The target is ribosomal RNA small subunit methyltransferase I from Campylobacterota, possibly a single domain of it.

Target sequence: MLTFVPTPIGNPQDITLRAMKIFEKAEIFLCEDTRHTKRLLKLLKERFAMVYPEAEFHSFNEHNGEERLAQFGEVLESKEVVYVSDAGMPVISDPGQLLVAYCQQNAIAYDVLPGASAVTTAYAASGFEEGKFLFYAFLPHKGKERSSALSEAMNNGYNTVLYEAPHRLEKLLDEIVEMDAERELFLAKEISKKYQHYYRGNAKSLRDDFKEITIRGEWVVVIKAKKSLHKSLSFDEVLTLDLPPKVKAKLLAQLSDRPVKEWYETLIKH

Starting minibinder: GFTREELLKILEKNFPNYKEEDVLGFEVIGNKIIFYLKDYDEEDDEEYKNYGFIDIAEYDIDTGKVKEYTIEIN

A model of the two together, with the target as the first chain:
Amino acid sequence: MLTFVPTPIGNPQDITLRAMKIFEKAEIFLCEDTRHTKRLLKLLKERFAMVYPEAEFHSFNEHNGEERLAQFGEVLESKEVVYVSDAGMPVISDPGQLLVAYCQQNAIAYDVLPGASAVTTAYAASGFEEGKFLFYAFLPHKGKERSSALSEAMNNGYNTVLYEAPHRLEKLLDEIVEMDAERELFLAKEISKKYQHYYRGNAKSLRDDFKEITIRGEWVVVIKAKKSLHKSLSFDEVLTLDLPPKVKAKLLAQLSDRPVKEWYETLIKH
Amino acid sequence: GFTREELLKILEKNFPNYKEEDVLGFEVIGNKIIFYLKDYDEEDDEEYKNYGFIDIAEYDIDTGKVKEYTIEIN
């Protein structure tokens, strides 16, 4: 039986009773960091009297996930196997999806336990309206990929949740201010930890406040949706624009299943 | 046999979460190298002090397969 178990995101008391029962029976742990998981289990034993399992620990990360799947795939039905990330809900921002897909493809029973999640905690704490939101995890580190991802996060029409590292938070705020200084943000510092703090304000005021402090810890950033100024052109609107035929054909191809060449040939005949 | 330097290279390659300073000892038994490792971090966070455990890492010399687990000291 393969069980994906959420782990605490800051406070060990956030562990679930079901999680500890599953840990006690585990024979194999697939984990992002084996040493981190061992320490968590020792802490759970010491504080909450969890029975420490007689288990093996193997790393499972973006570099070895396929190798580990090949190694452990056949035992997923016959042994008590537990998958964990270093913190929070597994699978979402780690390679555990490989295991979920494998189980589905091979009709292998698996379970994802409910538990601590920084994304949903930060969004609930934000006070922003709407039940719909997008999660963008960490943005790309630099370059055009980062600029495009941030532009999408700012302009997709949904409240959008990002993770950010302390050493990048000031850069992110500067970039958001440059795009929309008045954009309302919610920032959650160190969720469920001793120094947890919530910040809400526009991007400029938050950026200015943070220039006077040392930025530490882990952050979740919620960008409030802007009223949709989403200017999308319909197929019919593109047809009526006064554009060079080659440019118009490219736009029509993006809005349909017909290639650029077919559109171009149609446009030049008229 | 293995030199200490050779054993530390095996540790670094196969168990990168542990450093030389974490090594309490090692044994070579048959085809296996067994590392006895610290289970604690010496940071100021007393919440994570854990003096009752030793981490074990095993390396199979013939296959290169690894196994990690923990034992309680009592």

All structures and effects on binding here are computational judgments drawn from predicted interfaces, not measurements.

The first variant is P16D, at a binder loop proline with no steady target contact. Predicted binding is essentially unchanged, so the starting design remains the template. The aspartate only grazes target S59 and N61, while binder D55 gains packing against target K38.

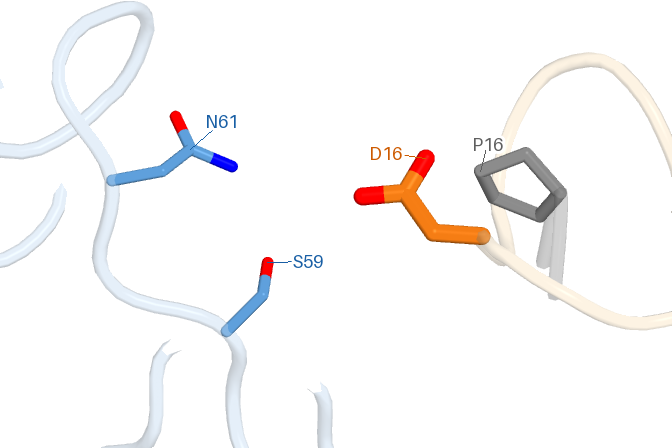
P16D near target S59 and N61, with the old side chain gray, the new one orange and target residues blue. In every panel, a dashed line is a polar contact in that particular model; some don't hold up in repeat predictions, and the text doesn't count them.

D55M replaces an aspartate on the binder's third strand that forms a salt bridge with target K42. The change is predicted to diminish binding sharply, and no reliable pose emerges. Methionine cannot pair with the lysine's positive charge, which probably accounts for the loss.

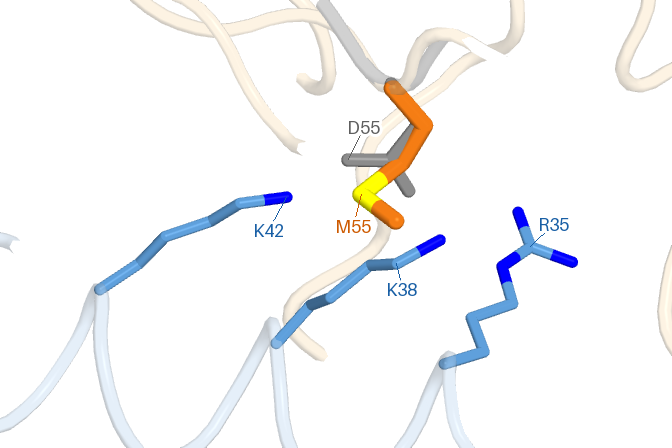
D55M laid onto the earlier design's pose, with target R35, K38 and K42.

D22A/D55N alters two binder aspartates: D22, in a loop, pairs with target R35, and D55 with target K42. Predicted binding falls steeply, leaving the binder's placement uncertain. Asparagine keeps aspartate's shape without its charge, but with two salt bridges removed at once, neither change can be singled out.

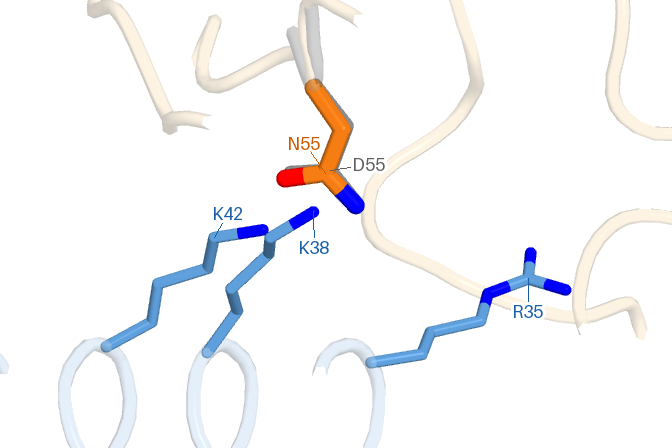
D55N laid onto the earlier design's pose, with target R35, K38 and K42.

In D22R/E72A, the binder's D22 pairs with target R35 beforehand, and its fourth-strand E72 with target K45. Together the changes are predicted to diminish binding greatly, again without a dependable pose. An arginine facing R35 could be repelled, and alanine offers K45 no partner, so either may contribute.

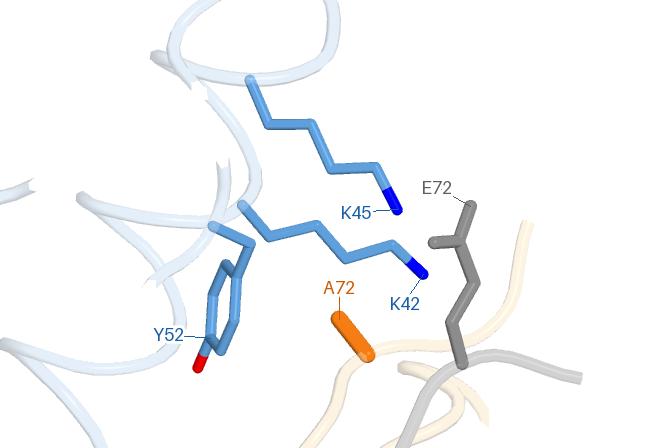
E72A with target K42, K45 and Y52.

E47D shortens a binder loop glutamate that makes a salt bridge with target R47. The predicted effect is negligible, and the template stays. The aspartate hardly reaches R47, suggesting that this bridge adds little.

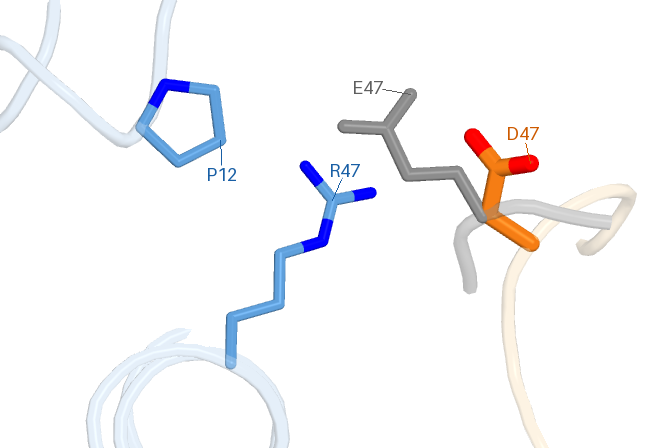
E47D with target P12 and R47.

D39Y/V66H changes binder loop residue D39, which packs and pairs with target K42, and fourth-strand V66, which brushes target H58. Modelled binding drops heavily, and the binder finds no convincing position. Losing an acid beside K42 is a plausible cause, though the bulkier histidine may also matter.

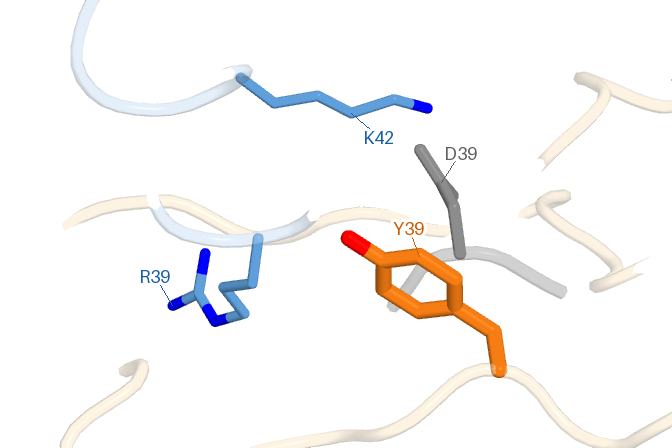
D39Y with target R39 and K42.

K65Y/T70V falls on the binder's fourth strand. K65 has no steady contact, while T70 packs against target K42 and Y52 and hydrogen-bonds to the latter. The pair is predicted to boost binding and becomes the template. Y65 lightly touches target E56, H58, Q71 and F72, and V70 packs against target K38 and Y52. Valine may suit the lysine's hydrocarbon stem and the tyrosine ring, and dropping a positive charge may help near so basic a surface, but the two changes share the credit.

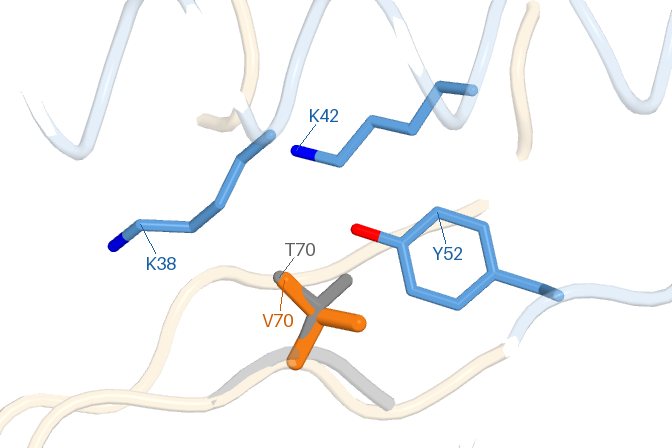
T70V with target K38, K42 and Y52.

P16D returns on this new template, where the binder's proline still lacks a steady contact. This time it is predicted to boost binding, and it is carried forward. D16 has no steady contact either, but binder D39 gains a backbone hydrogen bond to target R39. The benefit may be indirect, through loop flexibility or added negative charge, and appears to depend on the surrounding sequence.

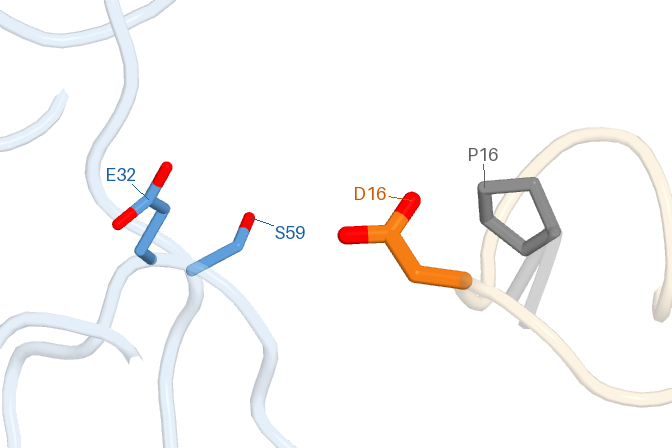
P16D with target E32 and S59.

N50S shrinks a binder loop asparagine that has no steady contact in the current template. Predicted binding is much diminished. Serine just skims target K42, and three binder contacts disappear: D39's backbone bond to target R39, Y51's packing on target E46, and F53's on target Y52. The loop may have shifted, although the position's own contacts do not explain so large a loss.

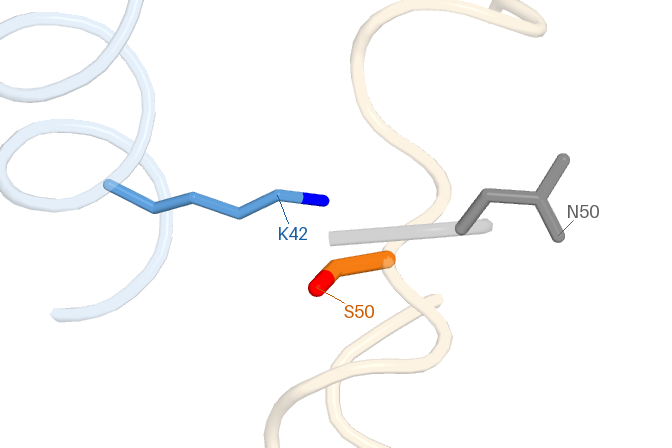
N50S beside target K42, with the old binder laid onto the new pose.

D55L puts leucine in place of the binder aspartate paired with target K42. A large loss of binding is predicted. Leucine packs against target K38 and binder Y48 meets target K42, but binder D39 loses its packing on K42 and its backbone bond to target R39. The binder's own K38 also loses a backbone bond to target R35. As with methionine, a hydrophobic side chain seems a poor substitute for the charge.

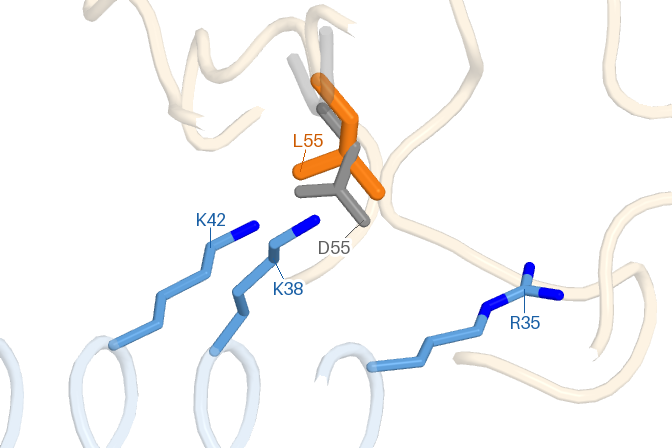
D55L with target R35, K38 and K42.

D39S/D55H replaces both binder acids that pair with target K42; D39 also packs on that lysine and makes a backbone bond to target R39. The variant is predicted to diminish binding severely. S39 only grazes target R39, and H55 rests against target R35 and K38. Binder D16 gains a hydrogen bond to target N61, but two backbone bonds to target R35 vanish. Stripping K42 of both partners is the likely cost.

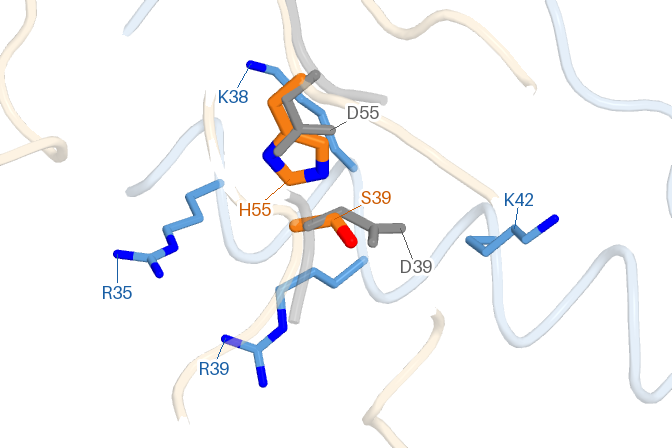
D39S/D55H with target R35, K38, R39 and K42.

E42P/V66A changes binder loop residue E42, which has no steady contact, and V66, which lightly touches target H58. Predicted binding gets a boost, making this the template. P42 has no steady contact, but A66 forms a backbone hydrogen bond to target H58. Binder D16 now hydrogen-bonds to target S59 and N61, and binder Y40 packs on target R35, while some bonds go, including binder D22's salt bridge to R35. Alanine may let the strand approach more closely and proline may stiffen its loop; neither is tested alone.

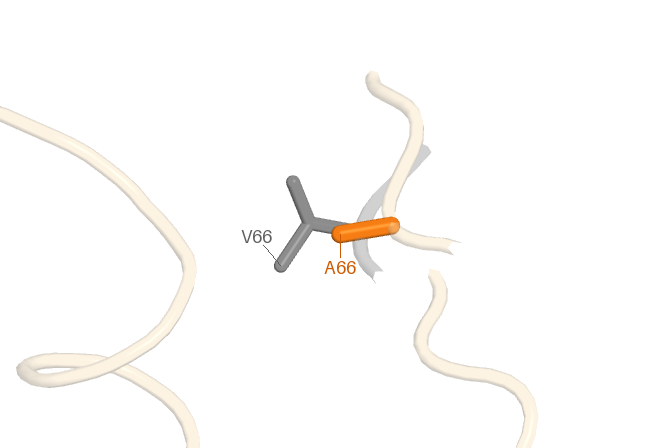
V66A, with no target residue close enough to be drawn.

F53L/I56V trims two residues on the binder's third strand. F53 packs against target K42, K45 and Y52, whereas I56 has no steady contact. The pair is predicted to diminish binding. L53 keeps K42 and Y52 but loses K45, and V56 still has no steady partner. Binder V70 gains packing on target K42, while binder E72 loses its bridge to target K45. Reduced coverage of K45 or altered packing within the binder could be responsible.

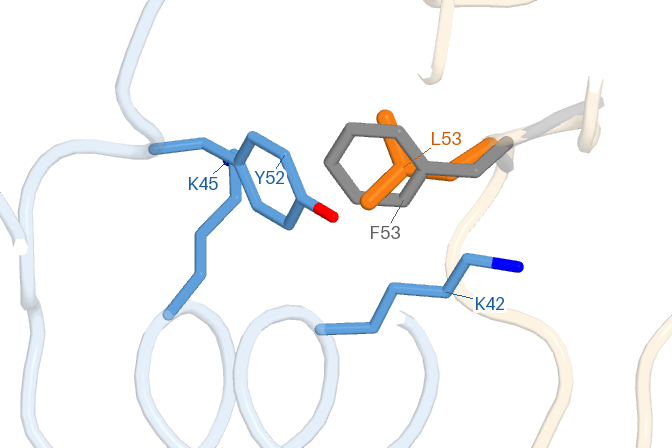
F53L with target K42, K45 and Y52.

N50S/F53L combines the same leucine with serine at binder N50, which now brushes target K42; F53 starts with its three partners. Predicted binding holds about level, and the template is retained. S50 still brushes K42, and L53 reaches target K42, K45 and Y52. Binder V70 again gains K42, while binder A66's backbone bond and E72's salt bridge are lost. Both changes appeared in poorer variants, so their effects seem to depend on context, in ways the contacts only partly explain.

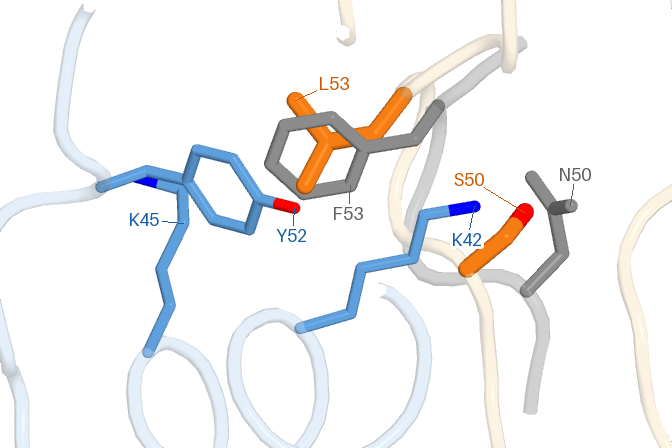
N50S/F53L with target K42, K45 and Y52.

D39E lengthens a binder acid paired with target K42. It leaves predicted binding much as it was and is not adopted. Glutamate keeps the salt bridge and adds packing on the lysine. Binder P42 gains contact with target R39, while binder D45 loses its bridge to R39 and binder E47 its backbone bond to target R47. Charge appears to matter more than length here.

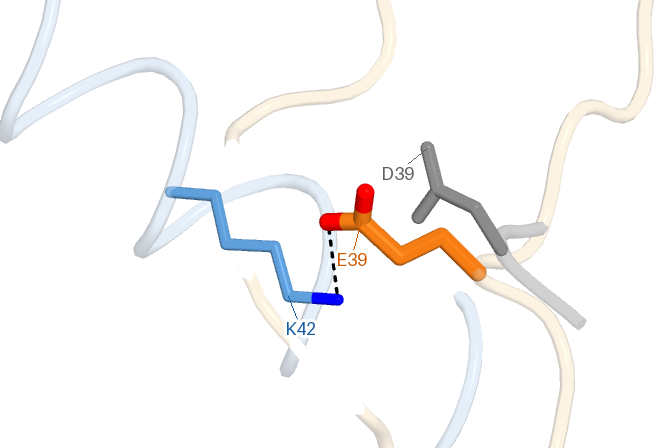
D39E with target K42.

E43M/D55Y changes binder loop residue E43, which has no steady contact, and D55, which now pairs with both target K38 and K42. The combination is predicted to diminish binding. M43 makes no steady contact, and Y55 packs on K38 without either salt bridge. Binder Y40 and E47 lose backbone bonds to target R39 and R47, respectively. The result fits the other replacements of D55, though E43M also removes a negative charge.

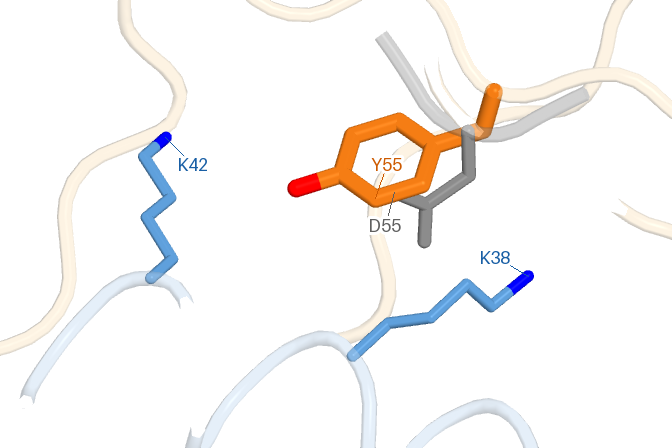
D55Y with target K38 and K42.

The best design overall carries P16D/E42P/K65Y/V66A/T70V. It has a confidently modelled interface and is predicted to bind far better than the starting design.

Final sequence: GFTREELLKILEKNFDNYKEEDVLGFEVIGNKIIFYLKDYDPEDDEEYKNYGFIDIAEYDIDTGYAKEYVIEIN

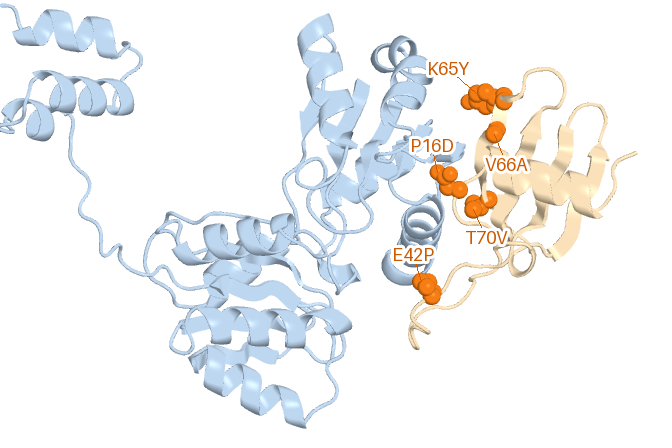
The final complex, with the target pale blue, the binder pale orange and side chains that differ from the start as orange spheres.

The predictions favor an acidic binder facing the target's basic helical residues, especially K38, R39 and K42. Binder D55 has the clearest support: it pairs with target K38 and K42, and every variant replacing it fares worse. Binder position 39 accepts either aspartate or glutamate opposite K42. Binder D41 and D45 pair with target R39, though neither is varied. The bridges from binder D22, E47 and E72 look less critical, since each can lapse without a predicted penalty.

Around these charges, the modelled interface uses binder Y18, Y40, Y48 and Y51 to pack along the target's helical surface, with F53 and V70 providing nonpolar contact at target Y52 and nearby lysines. The binder's fourth strand meets target residues 56 to 58: Y65 and K67 engage E56, a small A66 bonds through its backbone to H58, and E68 pairs backbones with F57 while bridging to target K38. Binder D16 adds hydrogen bonds to target S59 and N61.

Above all, the predictions argue against trading the acids around target K42 for neutral or hydrophobic side chains, even ones that gain packing. They also call for caution in shrinking binder N50 or F53, and for judging each change on the template that will carry it.